# Nanobody mutations against a DUF4440 domain-containing protein

The target is a DUF4440 domain-containing protein from Rhodobacterales.

Target sequence: MLYEKLKKAWDQADVDAYKALHHEDFTFTFHSTGRVMTRDDMTDQSMKGMMMTVKNTHQRCIYENDDILVEHAFSEFPSGDKEAVMMVSLKKDGLIWRTETGATPV

Starting nanobody, numbered sequentially along the chain: EVQLVESGGGLVQPGGSLTLSCAASGFTFIVYDFAWYRQAPGKKRELVAGVTISGSTNYMDSVKGRFTISRDNAKNSVYLQMNSLRAEDTAVYYCAAQPMLRGQKIYWGQGTLVTVSS

The predicted pose of the binder on its target:
């Protein structure tokens, strides 16, 4: 199960462990702009910055099997803005492959 | 408080050049991707150029080869170098920031006007 490994790596600010759970062809899609983030954008500097400044509360795994992971959290960003974030990730070769989010301002 | 403050707009003749600057404050700069958008009167706001945290760039087709986006993480600043300006480049230009992961909120500057005319 990838959820517990992903959460552990994020909570420990372990960029290498977090990145290793993602497929080499991983993408994250931002629906508000259509922008796509790739695995190459997961630099040590950027990911450590996210892990140390974004606060996730009430984090839970809604569902996970061999093909999909669905999670929810309230995320507070460095700006002070908070969003209720639903993340859906498709898996490939047992790794996170395609992630997209829906978010509600709170 | 997140602030994006654009500068460098103005009146310029066709074929001229301008450099737009965007100074960012109130957040952790290195966890955000940045972009320049523009909006001409009566038109929808459109993406002009973007730059990711890793330095990868993208451009709309009509500005490729004429515009260059860059970011300076040490100065918390984003730039748009605009060369070979045309009348159709006339618009209000907005700096925008978005978190690299999880969040969907876009932070906007107040805009800087670029006018290309004789």
């Amino acid at each position: 199960m990838l959820y517990e490994k992903l959460k552990k790596a994020w909570d420990q600010a372990d960029v290498d462990a977090y990145k290793a759970l993602h497929h080499e062809d991983f993408t994250f899609t931002f629906h508000s702009t259509g922008r796509v983030m790739t695995r190459d954008d997961m630099t040590d500097q950027s990911m450590k910055g996210m892990m140390m400044t974004v606060k996730n509360t009430h984090q839970r795994c809604i569902y996970e099997n061999d093909d999909i992971l669905v999670e929810h959290a309230f995320s507070e960003f460095p700006s002070g803005d908070k969003e209720a974030v639903m993340m859906v990730s498709l898996k490939k070769d047992g790794l996170i492959w395609r992630t997209e989010t829906g978010a509600t301002p709170v | 408080e997140v602030q994006l403050v654009e500068s460098g707009g103005g009146l310029v003749q066709p074929g001229g050049s301008l450099t737009l600057s965007c100074a960012a404050s109130g957040f952790t700069f290195i966890v955000y991707d940045f972009a320049w958008y523009r909006q001409a009167p009566g038109k929808k706001r459109e993406l002009v150029a973007g730059v990711t945290i890793s330095g990868s760039t993208n451009y709309m087709d009509s500005v490729k080869g004429r515009f260059t986006i860059s970011r300076d993480n040490a100065k918390n600043s984003v730039y748009l170098q605009m060369n070979s300006l045309r009348a159709e480049d006339t618009a209000v230009y907005y700096c925008a920031a978005q978190p690299m992961l999880r969040g969907q909120k876009i932070y906007w500057g107040q805009g800087t006007l670029v006018t290309v005319s004789s």

All structures and binding outcomes here are computed predictions, and none has been checked by experiment.

## R102F

The starting nanobody is the first baseline. Its R102, in CDR3, lies against target W10, F77 and M87 and makes a backbone hydrogen bond to target T101. With phenylalanine here, predicted binding is essentially unchanged, and the baseline keeps arginine.

F102 makes the same contacts. This hydrophobic patch appears to accept either an aromatic ring or arginine's long hydrocarbon stem.

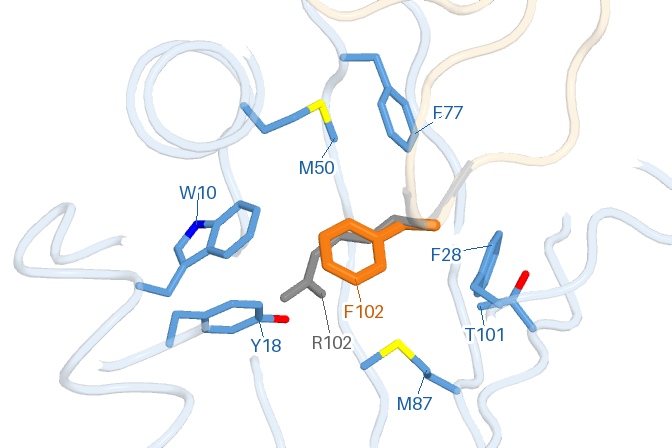
R102F, with the old side chain in gray, the new one in orange, and target residues including W10, F77, M87 and T101 in blue. In every panel, a dashed line is a polar contact in that particular model; the text follows the consensus of the predictions, so the two can differ.

## S54Y

S54, in CDR2, donates a hydrogen bond to target D41. Tyrosine reduces predicted binding, so serine stays.

The mutant cannot be placed reliably on the target, leaving its contacts unknown. A large ring may simply not fit where the small serine sits.

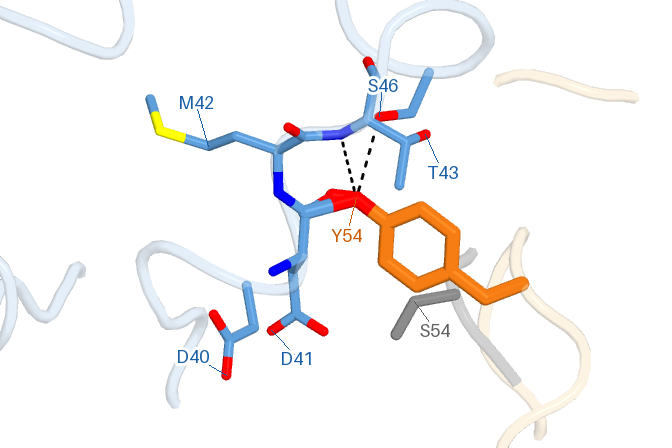
S54Y beside target D40, D41, M42, T43 and S46.

## I53T

The neighboring CDR2 residue, I53, rests on target S46. Predicted binding is greatly improved by threonine, and this mutant becomes the baseline.

The binder's T53 still touches target S46 and adds a hydrogen bond to the backbone of target D41, against which binder S54 now also packs. A few packing contacts elsewhere disappear. Threonine keeps isoleucine's branched shape but offers a hydroxyl, which probably suits this polar surface better.

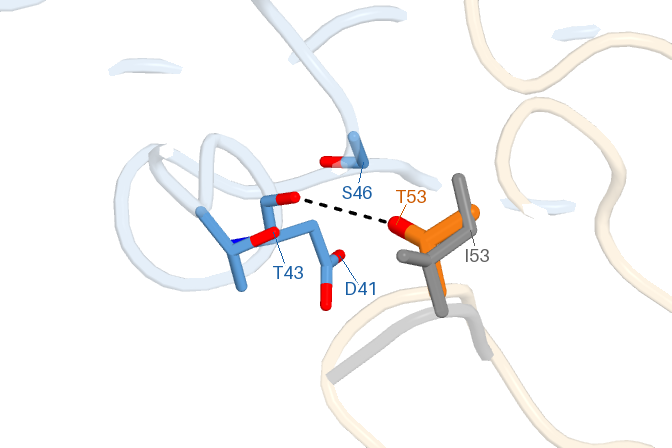
I53T with target D41, T43 and S46.

## M100E + L101V

In CDR3, M100 contacts target S46, M47 and M50, while L101 contacts target W10, F28 and M37. Mutating both sharply reduces predicted binding, and neither change is kept.

No dependable model of the complex emerges. Placing a charge among methionines and shortening a side chain that reaches aromatic rings could each be costly, but their effects cannot be separated here.

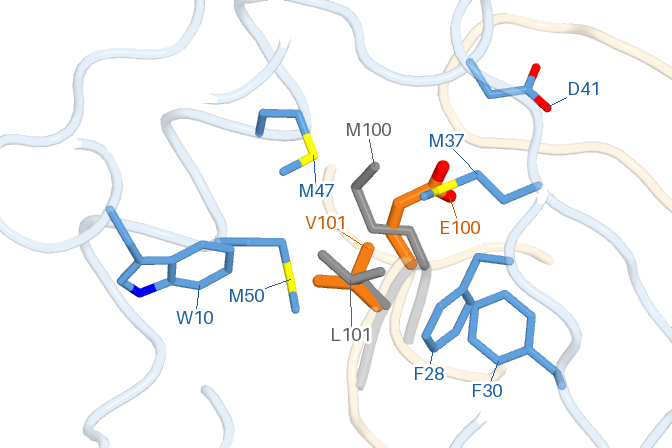
M100E + L101V among target residues including W10, F28, M37, M47 and M50.

## Q98R + M100V

Q98, also in CDR3, packs against target F30 and hydrogen-bonds to target S32 and T33. Binder M100 lies on target S46, M47 and M50. Predicted binding of the double mutant is greatly reduced, and the baseline stands.

R98 touches target F30 and T33 but loses the hydrogen bonds and brings its positive charge near target R35. V100 reaches only target M37. Charge repulsion and lost contacts at both positions may all contribute.

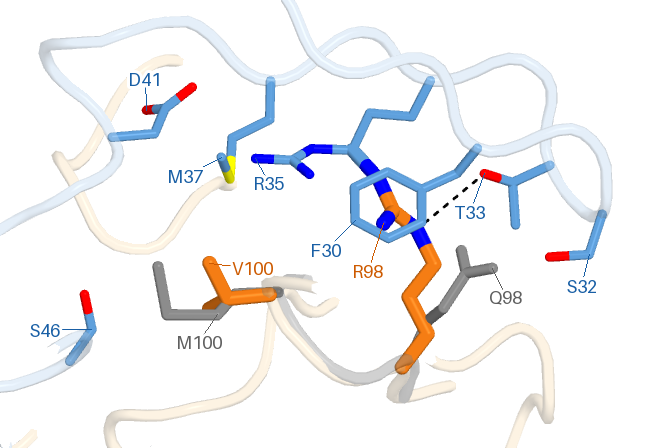
Q98R + M100V with target residues including F30, S32, T33, R35 and M37.

## S54T

In the baseline, CDR2 residue S54 both packs against target D41 and hydrogen-bonds to it. Threonine adds a methyl group. Predicted binding is greatly reduced, so serine is retained.

T54 keeps these contacts and also touches target T43, but binder T52 and T53 lose their hydrogen bonds to target D41. The methyl probably displaces the loop. Together with S54Y, this suggests little room for anything larger than serine.

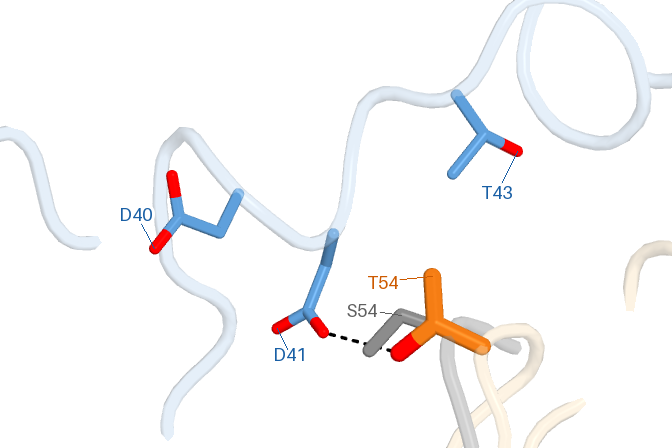
S54T next to target D40, D41 and T43.

## M100S

Here M100, the CDR3 contact with target S46, M47 and M50, changes alone. Serine reduces predicted binding and is not carried forward.

S100 only grazes target F30, M37 and M50. A long, flexible, nonpolar side chain seems necessary to fill this methionine-rich site, which is consistent with both double mutants that replace M100.

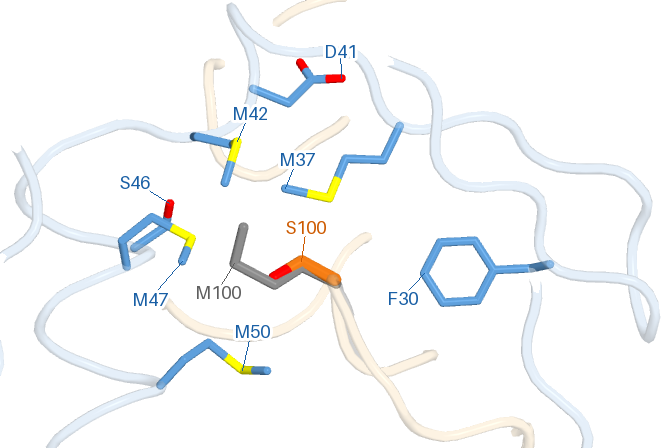
M100S amid target residues including F30, M37, S46, M47 and M50.

## T28L + Y107N

T28 in CDR1 touches target P78. Y107 in CDR3 packs against target S79 and hydrogen-bonds to target S79 and D81. Together, the mutations improve predicted binding, and both enter the baseline.

L28 spans target G49, T53 and P78, while N107 keeps only the bond to target D81. Binder Y32 gains hydrogen bonds to target S79, and binder K105 gains a backbone bond to target E83. Leucine's broader packing and these new bonds plausibly help, though neither mutation can be credited alone.

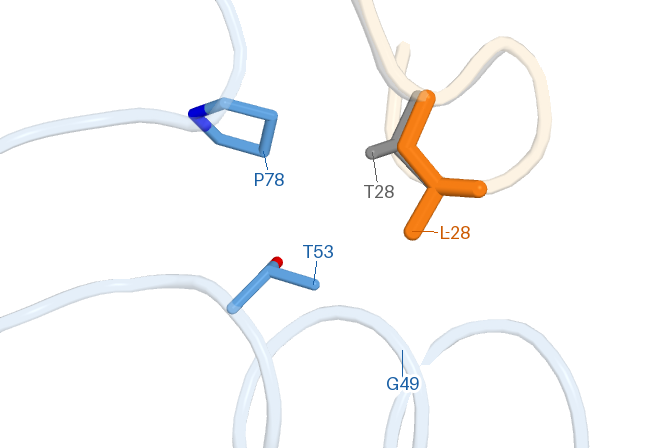
T28L with target G49, T53 and P78.

## Y32V

The binder's Y32, in CDR1, now rests on target P78 and hydrogen-bonds to the backbone and side chain of target S79. With valine, predicted binding is greatly reduced. Tyrosine stays.

V32 makes no lasting contact with the target, and binder L28 and V31 lose some packing. Valine is short and has no hydroxyl, so it presumably can neither reach this target loop nor bond to it.

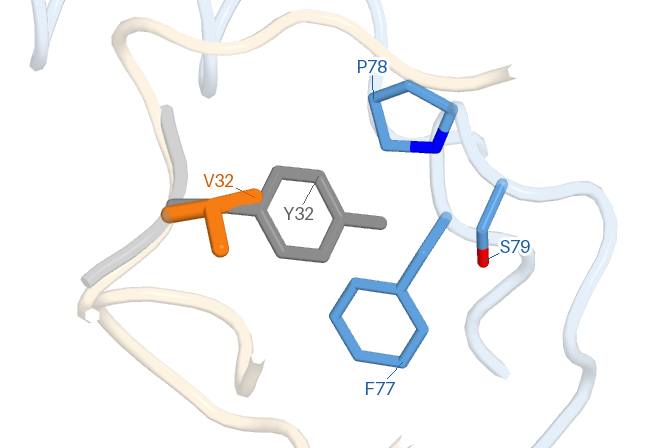
Y32V near target F77, P78 and S79.

## Y32P + A35Y

This mutant changes two CDR1 residues: Y32, which engages target P78 and S79, and A35, which only brushes target R35. The result is a large reduction in predicted binding, and both mutations are dropped.

P32 has no stable target contact, while Y35 packs against target T33. Other CDR1 contacts shift, with binder L28 leaving target G49 and T53. Loss of Y32 could explain the result, as Y32V suggests, but proline's rigidity and the bulk at position 35 may add to it.

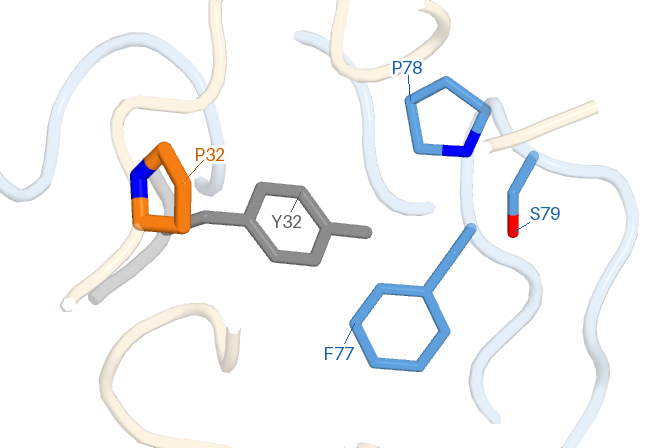
Y32P near target F77, P78 and S79.

## L28I

L28 in CDR1 lies across target G49, T53 and P78. Its isomer isoleucine reduces predicted binding, so the baseline keeps leucine.

I28 retains target T53 and P78 but misses G49, and binder F27 loses contact with target S79. Shape appears to matter here: isoleucine, like the original threonine, branches next to the backbone, and neither reaches target G49.

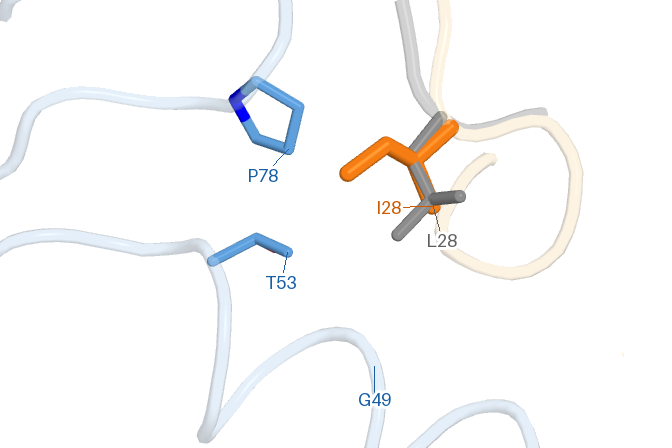
L28I with target G49, T53 and P78.

## V51E

V51, in CDR2, makes only glancing contact with target R35. Predicted binding is reduced by glutamate, and valine remains.

E51 forms no salt bridge with that arginine, nor any other steady target contact, although binder Q98 gains a hydrogen bond to it. The contacts do not explain the loss. Valine may help support the nanobody's own structure.

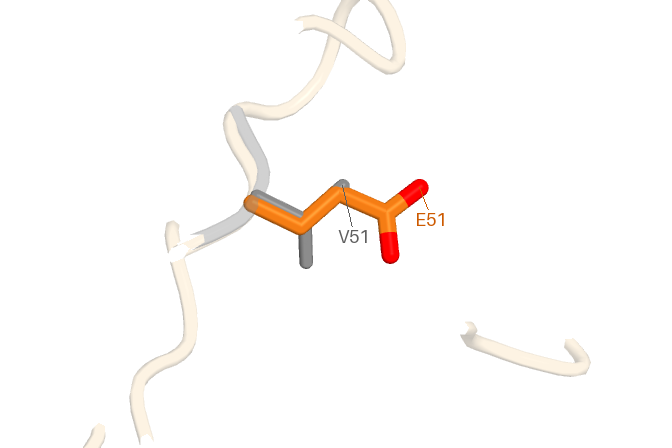
V51E, with no target residue close enough to be drawn.

## K105N

K105 in CDR3 packs against target D81, forms a salt bridge with it, and makes a backbone hydrogen bond to target E83. Asparagine leaves predicted binding about the same and is not adopted.

N105 hydrogen-bonds to target D81 and preserves the backbone bond, while binder Q98 gains a bond to target R35. A neutral polar partner for the aspartate seems sufficient.

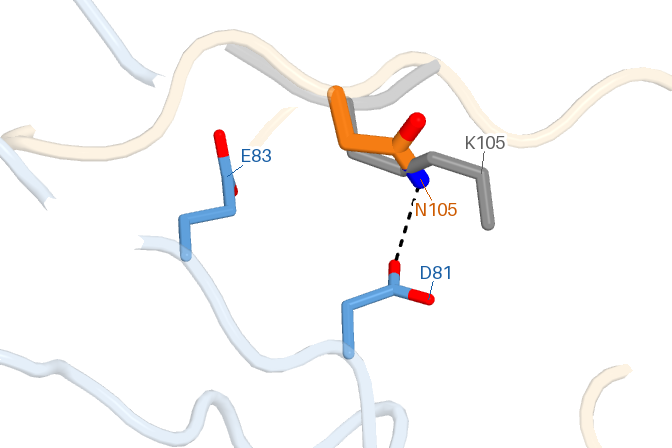
K105N beside target D81 and E83.

## D33S

The binder's D33, in CDR1, lies against target R35 and forms a salt bridge with it. Predicted binding is effectively unchanged with serine, so the baseline keeps aspartate.

S33 scarcely reaches the arginine. Elsewhere, binder L101 gains contact with target M47, and binder Q104 bonds to the backbone of target T101. Either the salt bridge contributes little or these gains offset its loss.

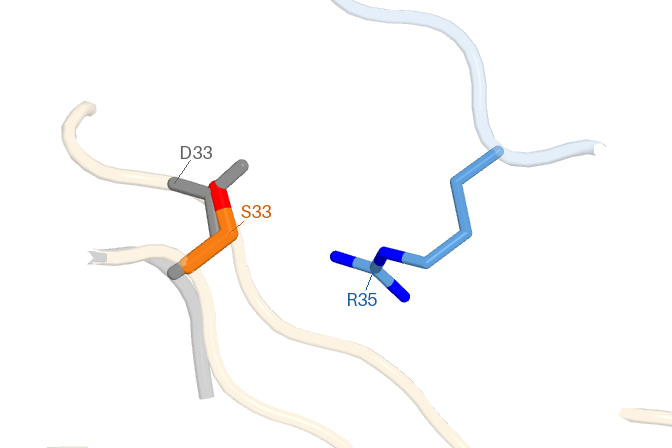
D33S beside target R35.

## N58E + R102F

N58 in CDR2 has no persistent target contact, and R102 in CDR3 lies on target W10, F77 and M87. This pair improves predicted binding and becomes part of the baseline.

E58 packs against target R35 and forms a salt bridge with it, as binder D33 loses its own. F102 occupies the same hydrophobic patch and makes a backbone hydrogen bond to target T101. Because R102F alone makes little difference on the starting nanobody, the new charge pair is the likelier cause, but N58E is not tested alone.

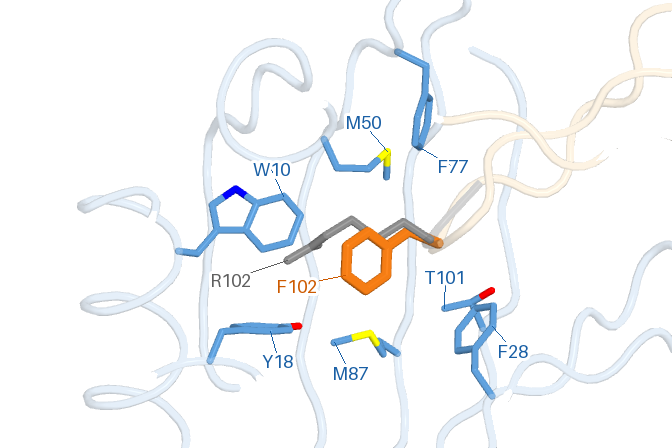
R102F among target residues including W10, F77, M87 and T101.

## G26L

G26, in CDR1, lightly touches target P78 and S79. With leucine, predicted binding is improved, and the mutation is carried forward.

L26 itself has no steady target contact. Instead, binder F27 moves from target S79 to target T53, binder V31 regains target P78, and binder F34 gains a backbone hydrogen bond to target R35. Binder L28 and I30 lose some packing. The benefit is probably indirect, perhaps because replacing a flexible glycine changes how the loop settles.

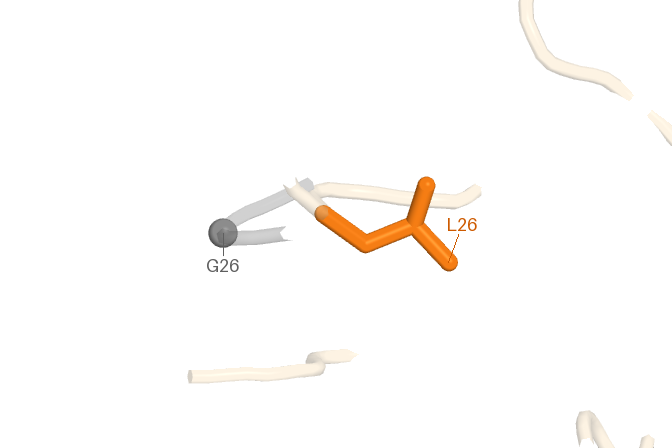
G26L, with no target residue near enough to be shown.

## V31Q

V31 in CDR1 nestles against target S46, G49, M50 and P78. Glutamine greatly reduces predicted binding, and valine is kept.

Q31 still touches target G49 and M50 and adds hydrogen bonds to target T53 and the M50 backbone. However, it loses target S46 and P78, and binder V2 and Y32 lose contacts with target S79. The new bonds apparently cannot make up for the fit of a compact, nonpolar side chain.

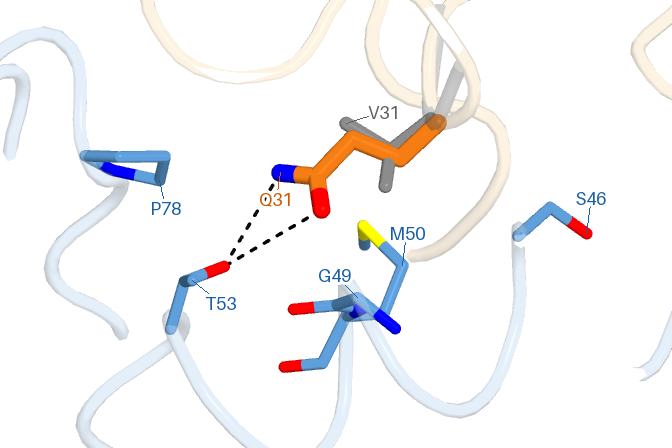
V31Q with target S46, G49, M50, T53 and P78.

## G26L + T28L + I53T + N58E + R102F + Y107N

The best design of the series carries these six mutations. Its predicted binding is greatly improved over the starting nanobody, and its interface is modelled with confidence.

Final sequence: EVQLVESGGGLVQPGGSLTLSCAASLFLFIVYDFAWYRQAPGKKRELVAGVTTSGSTEYMDSVKGRFTISRDNAKNSVYLQMNSLRAEDTAVYYCAAQPMLFGQKINWGQGTLVTVSS

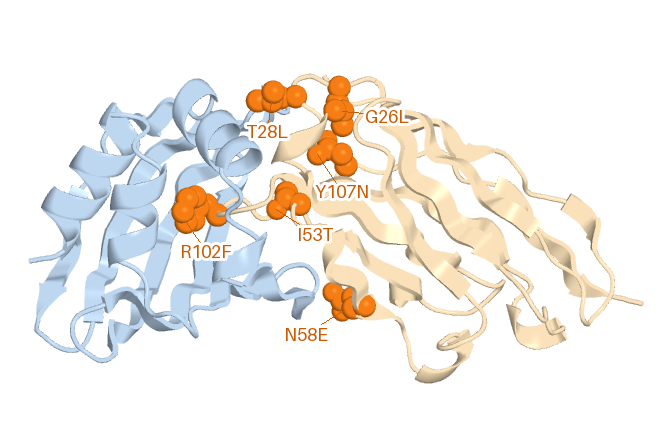
The whole final complex, with the target in pale blue, the binder in pale orange, and side chains that differ from the start as orange spheres.

## What the target wants from a binder

In CDR3, the predictions favor hydrophobic packing against target W10, F28, M37, M47, M50, F77 and M87. Binder M100 and L101 supply it, along with phenylalanine or arginine at 102. Nearby, binder Q98 and Q104 hydrogen-bond to the loop around target S32, and position 105 can meet target D81 with lysine or asparagine.

In CDR2, they favor small hydroxyl-bearing residues facing target D41, particularly threonine at 53 and serine at 54. Glutamate at binder position 58 appears to be a useful partner for target R35.

In CDR1, they favor leucine at 28, compact valine at 31 and tyrosine at 32, covering the surface around target G49, P78 and S79. Leucine at 26 seems to help indirectly.

The predictions argue against enlarging binder S54, shortening M100, removing Y32, or placing isoleucine at 28, glutamine at 31 or glutamate at 51. Charges at binder positions 98 and 100 are also suspect, although they appear only in double mutants.